# An antibody Fv against an Enterococcus DUF1659 protein

The target, a DUF1659 domain-containing protein from Enterococcus: MKTLDSTKLTVVLKEPGVEKTKKQNLANITPNPEEAQIFDLGDILASFAPDATICESVIKTEQVSYRK

The starting Fv: VH: EVQLQQFGAELVKPGASVKISCKASGYTFTDHDMDWVKQSHGKSLEWIGDIDPDDGATVYNQKFKGKATLTVDKSSSTAYMELRSLTSEDTAIYYCAREEPFQIFHWGQGTSVTVSS VL: DIVMTQSPSSLSVSAGEKVTMSCKSSQSYYDKKNGGNFLAWYQQKPGQPPKLLISGASTRASGVPDRFTGSGSGTDFTLTISSVQAEDLAVYYCQNYYKGLYTFGAGTKLELK

In silico complex, binder last:
């Protein structure tokens, strides 16, 4: 039996002229987000960041258990 | 609960170095940048820099480049700051603090570093 | 380099009075639809680390009493305590974020008569 235990999204924010990125973690999100929803969320978070900051990437982390 | 554990005091000689620690618990250590802040006796706060514990990337206040070095140990969820070439001007309380993006959110209790002549 | 200027350096008031303190920054993010105000206020009680009161110039942190109000935008910001309580004895610091760097003001010390 396969069980999706958790899904976390890490939105990587890049501000021009600042070498180090900032990361916003969103834990316990609904399972199986679609790619378009993931990018929409990243863009929303970037819109609350300093001007010119973009969503550079989103990292999805999943934990899955397999049981006999 | 979120906790940032710092030891309360370090007494050091001029010219020496000190490495102070900040052990994190109650959250995923690599999810948040760790910031370091200096507070001289009865004076304002000075931001030293921050570190991303996931990849070790740092930003330093220019004033502290060459003075402070920020590192992490992911396996022990511990952030470190090394201060070198200590002088009486380095006598202060040093806080670690967990960052939320674009703001400093949760502070440790601070380590008092005293540089005695 | 960002300079944060807080005034006054100290205040002495009676419990129940309204207080207002100022924070001015030499730089801020320029105005855009999403705002550029990344200013925070911290309270530091004697013998304790600082505690976040206000983020984004006006948003109270969880658990902060509503007598604390942050306002302002651009480079001029104000913290107001509508009715000072005995437990509000502290130094209040503002802090700005600008292009990867954090800068604190020198603080305003609140004393009770």
């Amino acid at each position: 039996m396969k069980t999706l235990d958790s899904t976390k999204l890490t939105v990587v924010l890049k501000e021009p002229g600042v070498e180090k990125t900032k990361k916003q973690n969103l834990a316990n999100i609904t399972p199986n987000p679609e790619e378009a929803q993931i990018f929409d969320l990243g863009d929303i978070l970037a819109s609350f960041a300093p001007d010119a900051t973009i969503c550079e990437s989103v990292i999805k982390t999943e934990q899955v258990s397999y049981r006999k | 609960e979120v906790q940032l554990q710092q030891f309360g005091a370090e007494l050091v000689k001029p010219g020496a170095s000190v490495k102070i620690s900040c052990k994190a618990s109650g959250y995923t250590f690599t999810d948040h940048d760790m910031d370091w802040v200096k507070q001289s006796h009865g004076k304002s706060l000075e931001w030293i820099g921050d570190i991303d514990p996931d990849d070790g990337a740092t930003v330093y206040n220019q004033k502290f480049k060459g003075k402070a070095t920020l590192t992490v140990d992911k396996s022990s969820s511990t952030a470190y700051m090394e201060l070198r070439s200590l002088t009486s001007e380095d006598t202060a309380i040093y806080y670690c603090a967990r960052e939320e993006p674009f703001q400093i959110f949760h502070w440790g209790q601070g380590t008092s570093v005293t540089v005695s002549s | 380099d960002i300079v944060m200027t807080q005034s006054p350096s100290s205040l002495s008031v009676s419990a129940g009075e309204k207080v207002t303190m100022s924070c001015k920054s030499s730089q801020s993010y320029y105005d855009k639809k999403n705002g550029g105000n990344f200013l925070a206020w911290y309270q530091q009680k004697p013998g304790q680390p600082p505690k976040l009161l206000i983020s984004g110039a006006s948003t109270r942190a969880s658990g902060v009493p509503d007598r604390f109000t942050g306002s302002g935008s651009g480079t001029d910001f104000t913290l107001t305590i509508s009715s000072v309580q005995a437990e509000d004895l502290a130094v209040y610091y503002c802090q700005n974020y600008y292009k990867g760097l954090y800068t604190f003001g020198a603080g305003t010390k609140l004393e009770l008569k």

Numbering is sequential along each chain. Residues marked VH or VL belong to the binder, and all others to the target.

The site includes strand residues Lys8, Leu13 and Lys22 to Asn25, a loop carrying Glu15 and Lys20, and a short helix, Leu45 to Phe48, that leads into a loop at Ala49 to Thr53. At the start, VH carboxylates face the lysines, while VH Phe102, VL Phe38 and VL Tyr97 gather around Pro50.

Each mutant is built on and compared with the template, the best design so far. All structures and effects come from computation, and none has been confirmed by experiment.

## The patch around Ala49 and Pro50

According to the prediction, VH F102A + VL Y102H makes the binder far worse at holding the target. In the template, VH Phe102 lies against Leu13, Lys22, Ala49 and Pro50, whereas VL Tyr102 only grazes Lys22. The mutant cannot be placed reliably on the target. Removing a ring from this largely nonpolar patch is the likelier cause, although the two substitutions are not separated.

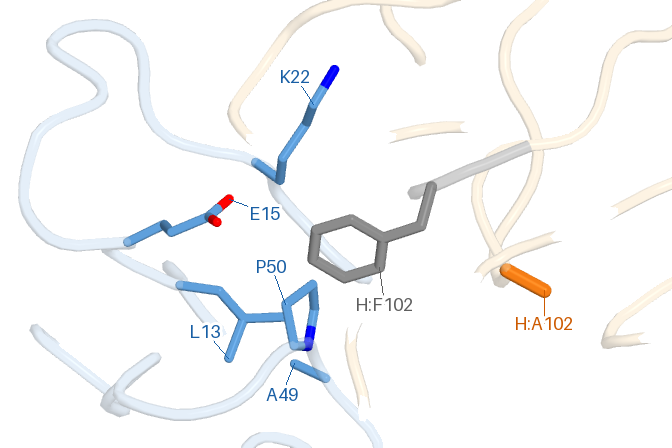
VH F102A overlaid on the template's pose near Leu13, Lys22, Ala49 and Pro50, with the old side chain gray, the new one orange and target residues blue. Only one of the repeated predictions is pictured each time, with dashes for its possible hydrogen bonds; the discussion ignores those that don't recur across predictions.

Carrying VL D31N, the binder is expected to attach more firmly. VL Asp31 only brushes Asp51, another acid, while VL Asn31 hydrogen-bonds to the backbone of Ser47 and Ala49. The amide keeps the shape, sheds the charge and can donate to backbone carbonyls, which probably explains the gain. This mutant becomes the template.

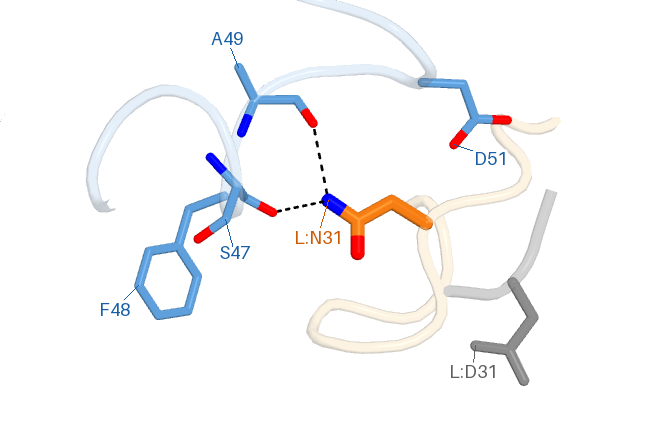
VL D31N near Ser47, Phe48, Ala49 and Asp51, with the earlier binder overlaid on the new pose.

## The lysine cluster and its flanks

As a variant of the template, VH E99Q + VL K33F is a weaker predicted binder. The salt bridge from VH Glu99 to Lys22 becomes a neutral hydrogen bond, and VH Asp33 also loses its bridge to that lysine. VL Phe33 touches Ser47 as well as Phe48, and VL Tyr102 gains a hydrogen bond to Lys22. These additions may not repay the lost charge pairing.

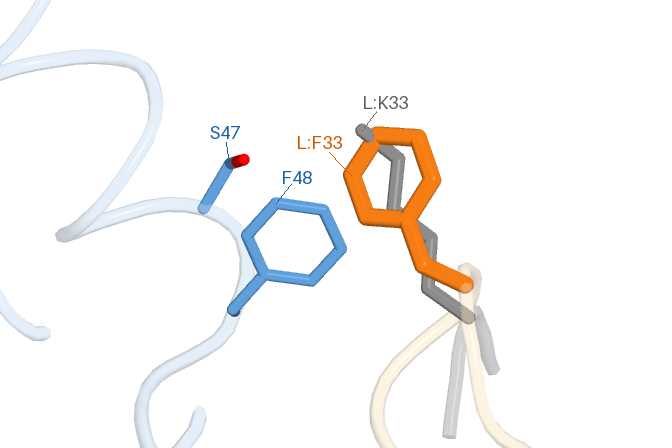
VL K33F beside Ser47 and Phe48.

Computed scoring places VH D33Y + VL N34Q below the template. VH Asp33 pairs with Lys20 and Lys22; the tyrosine instead rests on Lys22 and hydrogen-bonds to the Lys23 backbone. VL position 34 gives up only a faint touch on Phe48, so the missing acid is the more plausible cause.

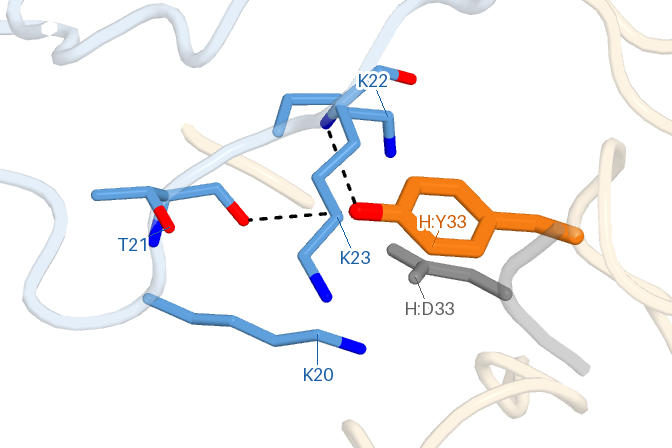
VH D33Y among Lys20, Thr21, Lys22 and Lys23.

If you make VL Y29I + N31D, predicted binding goes down. VL Ile29 loses the tyrosine's contacts with Glu15 and Pro50. Restoring VL Asp31 gives up the hydrogen bonds to Ser47 and Ala49 and, despite a new one to the Asp51 backbone, brings like charges together. This agrees with the earlier preference for asparagine, though isoleucine may contribute.

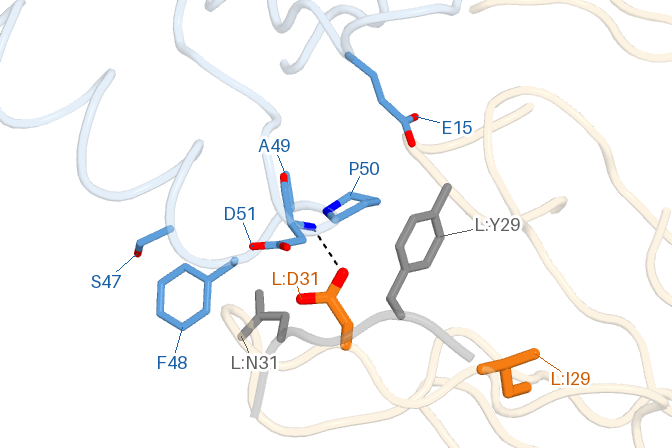
VL Y29I + N31D near Glu15 and the stretch from Ser47 to Asp51.

In the prediction, VH P101S leaves the binder no better or worse at holding the target. Proline rests against Gln24, which serine hardly reaches, and VL Tyr102 picks up a hydrogen bond to Lys22. Neither the proline's rigidity nor its contact seems essential. The template is kept.

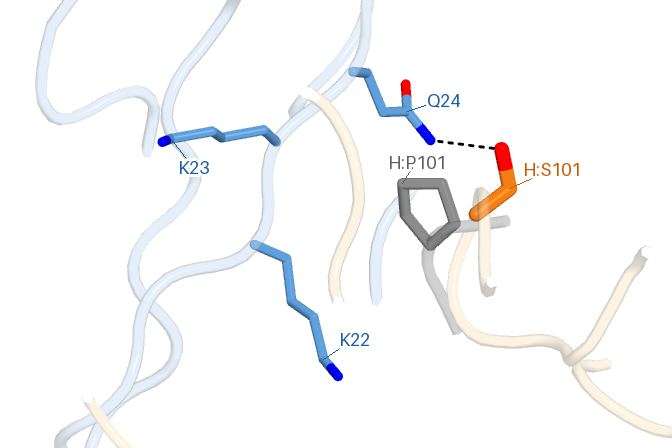
VH P101S beside Lys22, Lys23 and Gln24.

With VH D50G + VL Y97N, the binder is expected to attach far less firmly. Glycine removes the salt bridges from VH Asp50 to Lys20 and Lys22. VL Asn97 makes no lasting contact, whereas the tyrosine hydrogen-bonds to Glu15 and lies against Lys22 and Pro50. Both chains lose contacts, so the cost cannot be assigned to either.

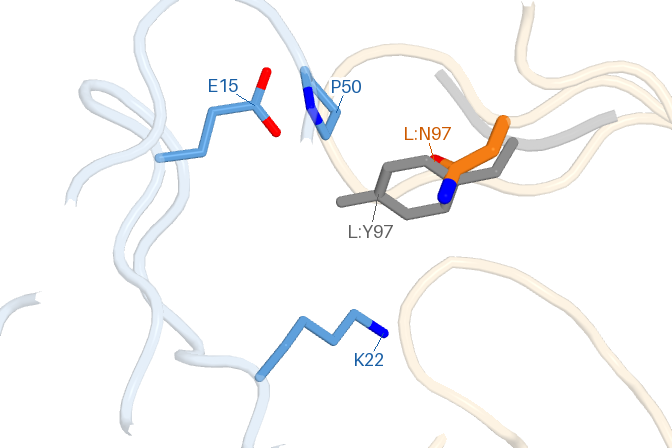
VL Y97N near Glu15, Lys22 and Pro50.

## The rim at Glu15 and Asp51

VL Y29E is predicted to be about as effective a binder as the template, which stays in place. Glutamate still touches Pro50 but trades the hydrogen bond to Glu15 for a nearby like charge. VL Lys32 meanwhile gains packing and a backbone hydrogen bond with Asp51, which may compensate.

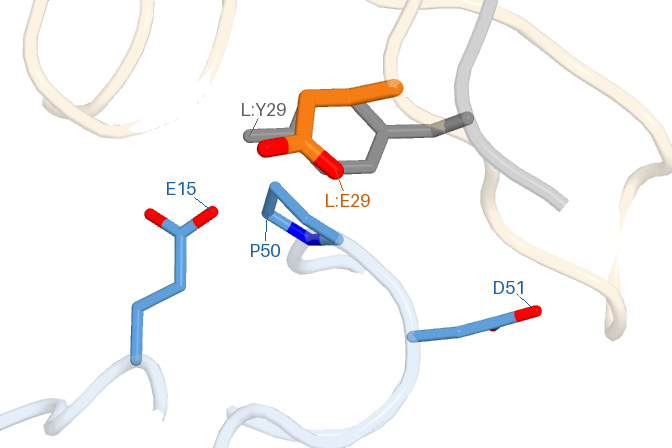
VL Y29E near Glu15, Pro50 and Asp51.

Scoring of the modelled VL Y29F + Y102L complex puts it below the template. VL Phe29 keeps Pro50 but loses Glu15, and VL Leu102 no longer grazes Lys22. VH Phe102 also slips off Leu13 and Lys22. Since glutamate is tolerated at VL position 29, the lost hydroxyl is an incomplete explanation; VL Tyr102 may help position the VH ring.

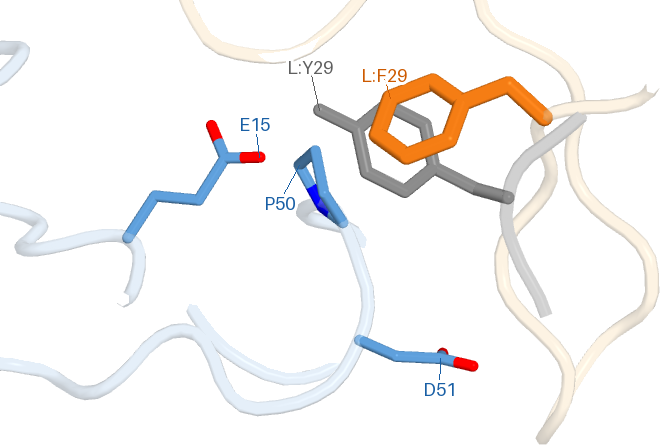
VL Y29F near Glu15, Pro50 and Asp51.

## The strand from Lys20 to Asn25 and its surroundings

If you make VH D52Y + P101F, computed binding goes up. VH Tyr52 exchanges a salt bridge with Lys23 for packing against it and a hydrogen bond to Asn25, while VH Asp55 steps in to pair with the lysine. Where proline touches Gln24, VH Phe101 reaches Phe48 and Ala49. The rings probably bury more surface without leaving Lys23 unpaired, but their shares are unknown. Both enter the template.

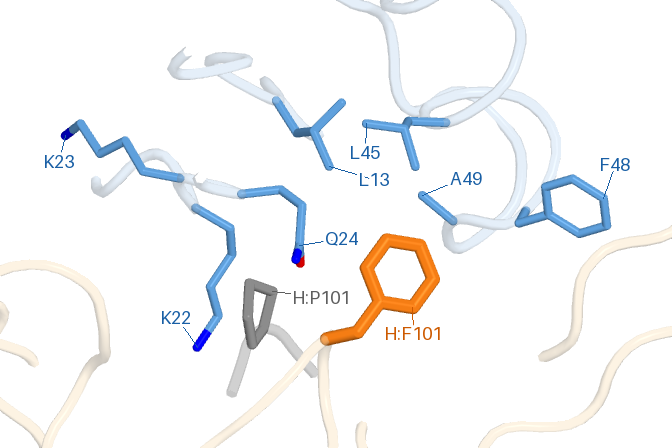
VH P101F amid Leu13, Lys22 to Gln24, Leu45, Phe48 and Ala49.

According to the prediction, VH D33Q makes the binder worse at holding the target. The salt bridge to Lys20 disappears, glutamine only skims Lys22 and Lys23, and VH Ala57 leaves Lys20. New contacts from VH Phe101 to Gln24 and Leu45 do not make up the difference. Together with the tyrosine mutant, this single substitution argues for a short, charged side chain here.

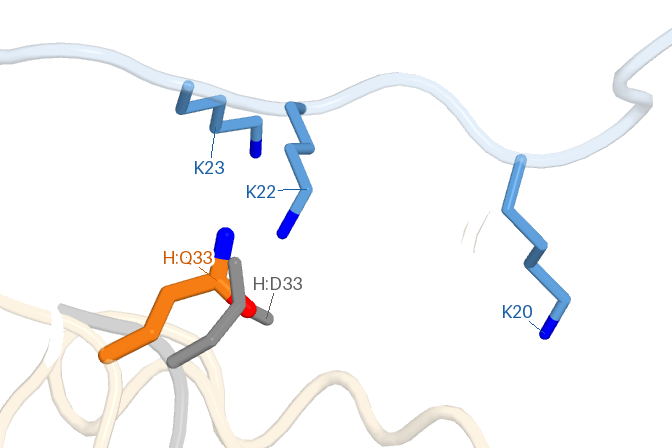
VH D33Q near Lys20, Lys22 and Lys23.

Carrying VH D31W + Y52Q and VL Y97V, the binder is expected to attach much less firmly. VH Trp31 lies on Lys8, Asn25 and Ala27 but forfeits the salt bridge to Lys8 and the backbone hydrogen bond to Asn25. VH Gln52 loses the tyrosine's hold on Lys23 and Asn25, and VL Val97 reaches neither Glu15 nor Pro50. Any of these losses could contribute.

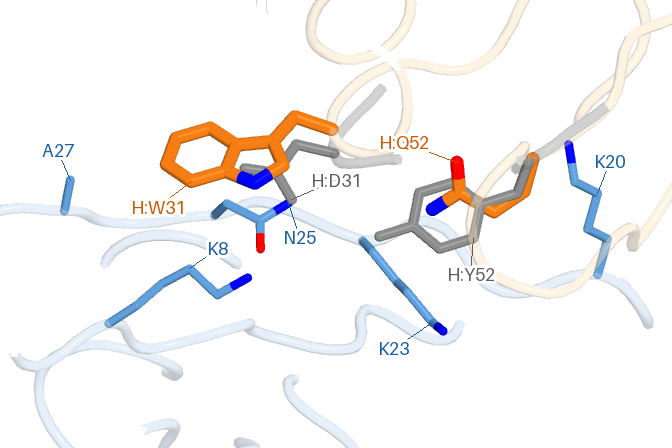
VH D31W + Y52Q near Lys8, Lys20, Lys23, Asn25 and Ala27.

As a variant of the template, VL G36S is an equally effective binder in the model. Glycine has no stable contact, and serine just brushes Phe48 as VL Asn31 loses its packing there. The position seems peripheral, and the template is unchanged.

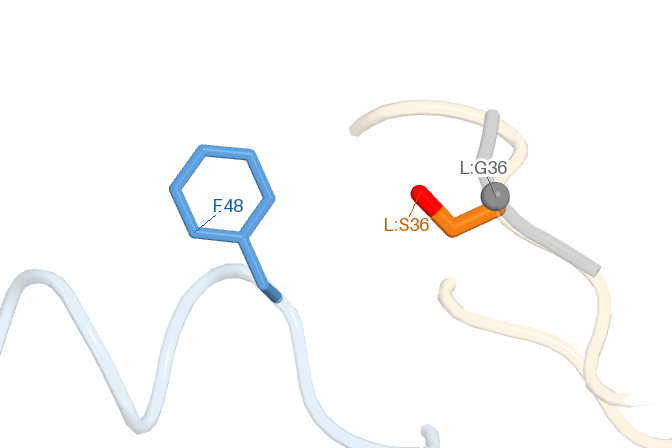
VL G36S beside Phe48.

Computed scoring places VH Y52E with VL N31L + Y97I far below the template. VH Glu52 scarcely meets Lys20 or Lys23, so an acid near lysines does not guarantee a salt bridge. VL Leu31 has no side-chain donor for the backbone of Ser47 and Ala49, and VL Ile97 loses Glu15 and Pro50. Every mutant that replaces VL Tyr97 fares much worse, though always with other substitutions present.

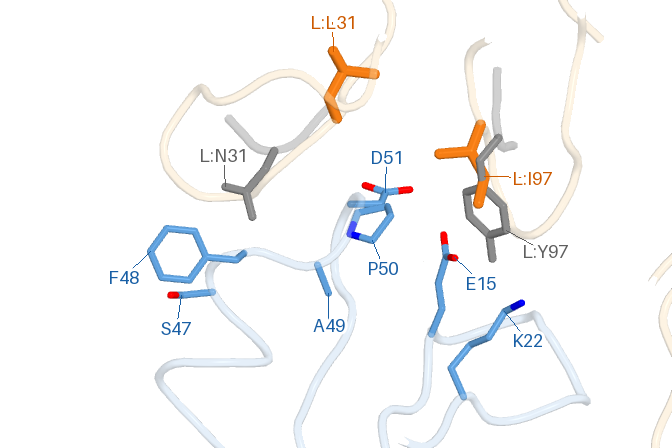
VL N31L + Y97I near Glu15, Lys22 and the stretch from Ser47 to Asp51.

## CDR-H3 and the flanking loops

If you make VH E100D, predicted binding stays put, and so does the template. Neither acid holds a steady contact with the target, so shortening this side chain presumably has little to disturb.

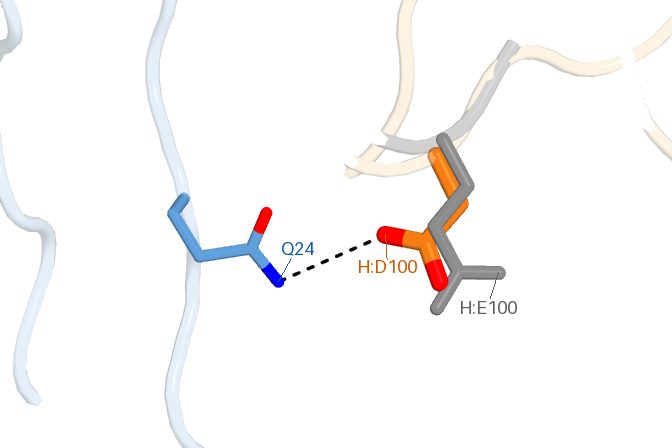
VH E100D near Gln24.

In the prediction, VH A57V with VL K33R + G36S makes the binder better at holding the target. VH Val57 keeps the packing on Lys20 and adds a backbone hydrogen bond. Where lysine only grazes Ser47, VL Arg33 packs against it and hydrogen-bonds to the backbone of Ala46 and Thr53, a span suited to its branched guanidinium group. VL Lys32 also gains a main-chain bond with Asp51. VL Ser36 makes no steady contact and is neutral alone, so valine, arginine or both probably supply the gain. All three enter the template.

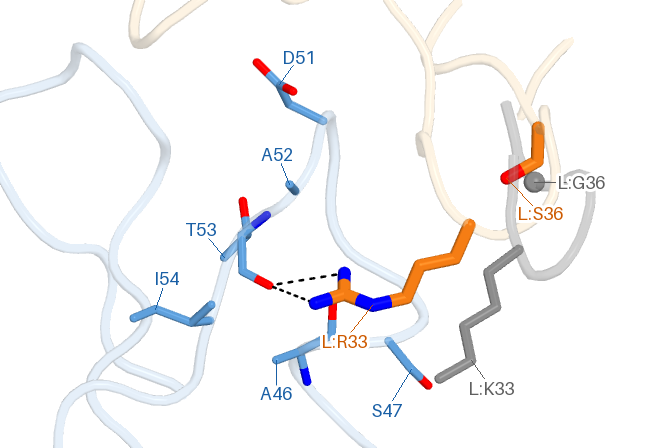
VL K33R + G36S near Ala46, Ser47 and Asp51 to Ile54.

With VH E99D + F102W and VL N31L, the binder is expected to attach less firmly. VH Asp99 retains the salt bridge to Lys22, and VH Trp102 covers the same residues as phenylalanine. VL Leu31, however, again loses the bonds to the Ser47 and Ala49 backbone. That is the clearest suspect, but VH Asp33 also displaces VH Asp50 as a partner of Lys22 and VH Val57 loses its hydrogen bond, so the VH substitutions may share the cost.

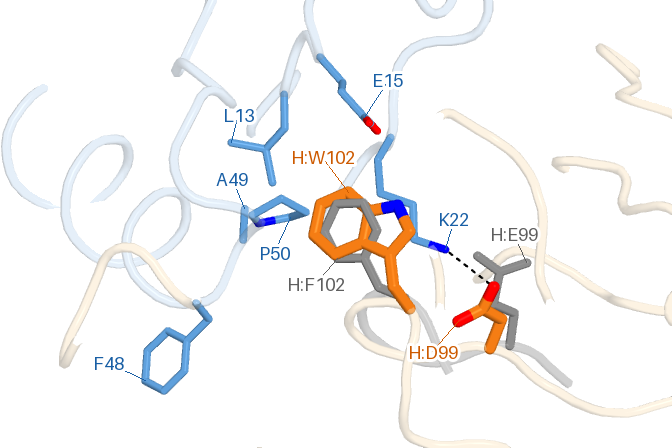
VH E99D + F102W near Leu13, Glu15, Lys22 and Phe48 to Pro50.

## The whole interface

The best design carries VH D52Y + A57V + P101F and VL D31N + K33R + G36S. It has a confidently modelled interface and is predicted to bind far better than the starting Fv.

Its sequence: VH: EVQLQQFGAELVKPGASVKISCKASGYTFTDHDMDWVKQSHGKSLEWIGDIYPDDGVTVYNQKFKGKATLTVDKSSSTAYMELRSLTSEDTAIYYCAREEFFQIFHWGQGTSVTVSS VL: DIVMTQSPSSLSVSAGEKVTMSCKSSQSYYNKRNGSNFLAWYQQKPGQPPKLLISGASTRASGVPDRFTGSGSGTDFTLTISSVQAEDLAVYYCQNYYKGLYTFGAGTKLELK

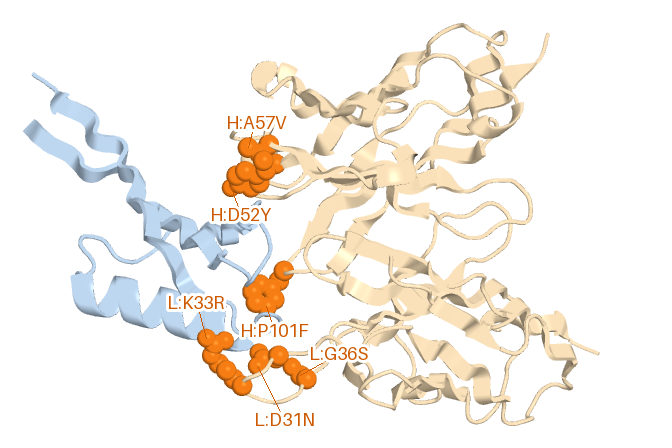
The final complex, with the target pale blue, the binder pale orange and side chains that differ from the start as orange spheres.

The predictions favor carboxylates facing the target's lysines: VH Asp33 at Lys20, VH Asp50 at Lys20 and Lys22, VH Glu99 at Lys22, VH Asp55 at Lys23 and VH Asp31 at Lys8. Only VH Asp33 is tested alone. They also favor aromatic rings, with VH Phe101 and Phe102 over the patch formed by Leu13, Phe48, Ala49 and Pro50, VH Tyr52 along Lys23 and Asn25, and VL Tyr97 linking Pro50 to Glu15. The support for each ring comes from combined substitutions.

The exposed backbone from Ala46 to Thr53 appears to want hydrogen-bond donors, supplied by VL Asn31 and Arg33, while VH Val57 suits the edge at Lys20. VL positions 29 and 36 and VH position 100 tolerate the single substitutions tried. The predictions argue against an acid or leucine at VL position 31, smaller side chains in place of VH Phe102 or VL Tyr97, and removing an acid from the lysine cluster unless a neighbor can take over its pairing.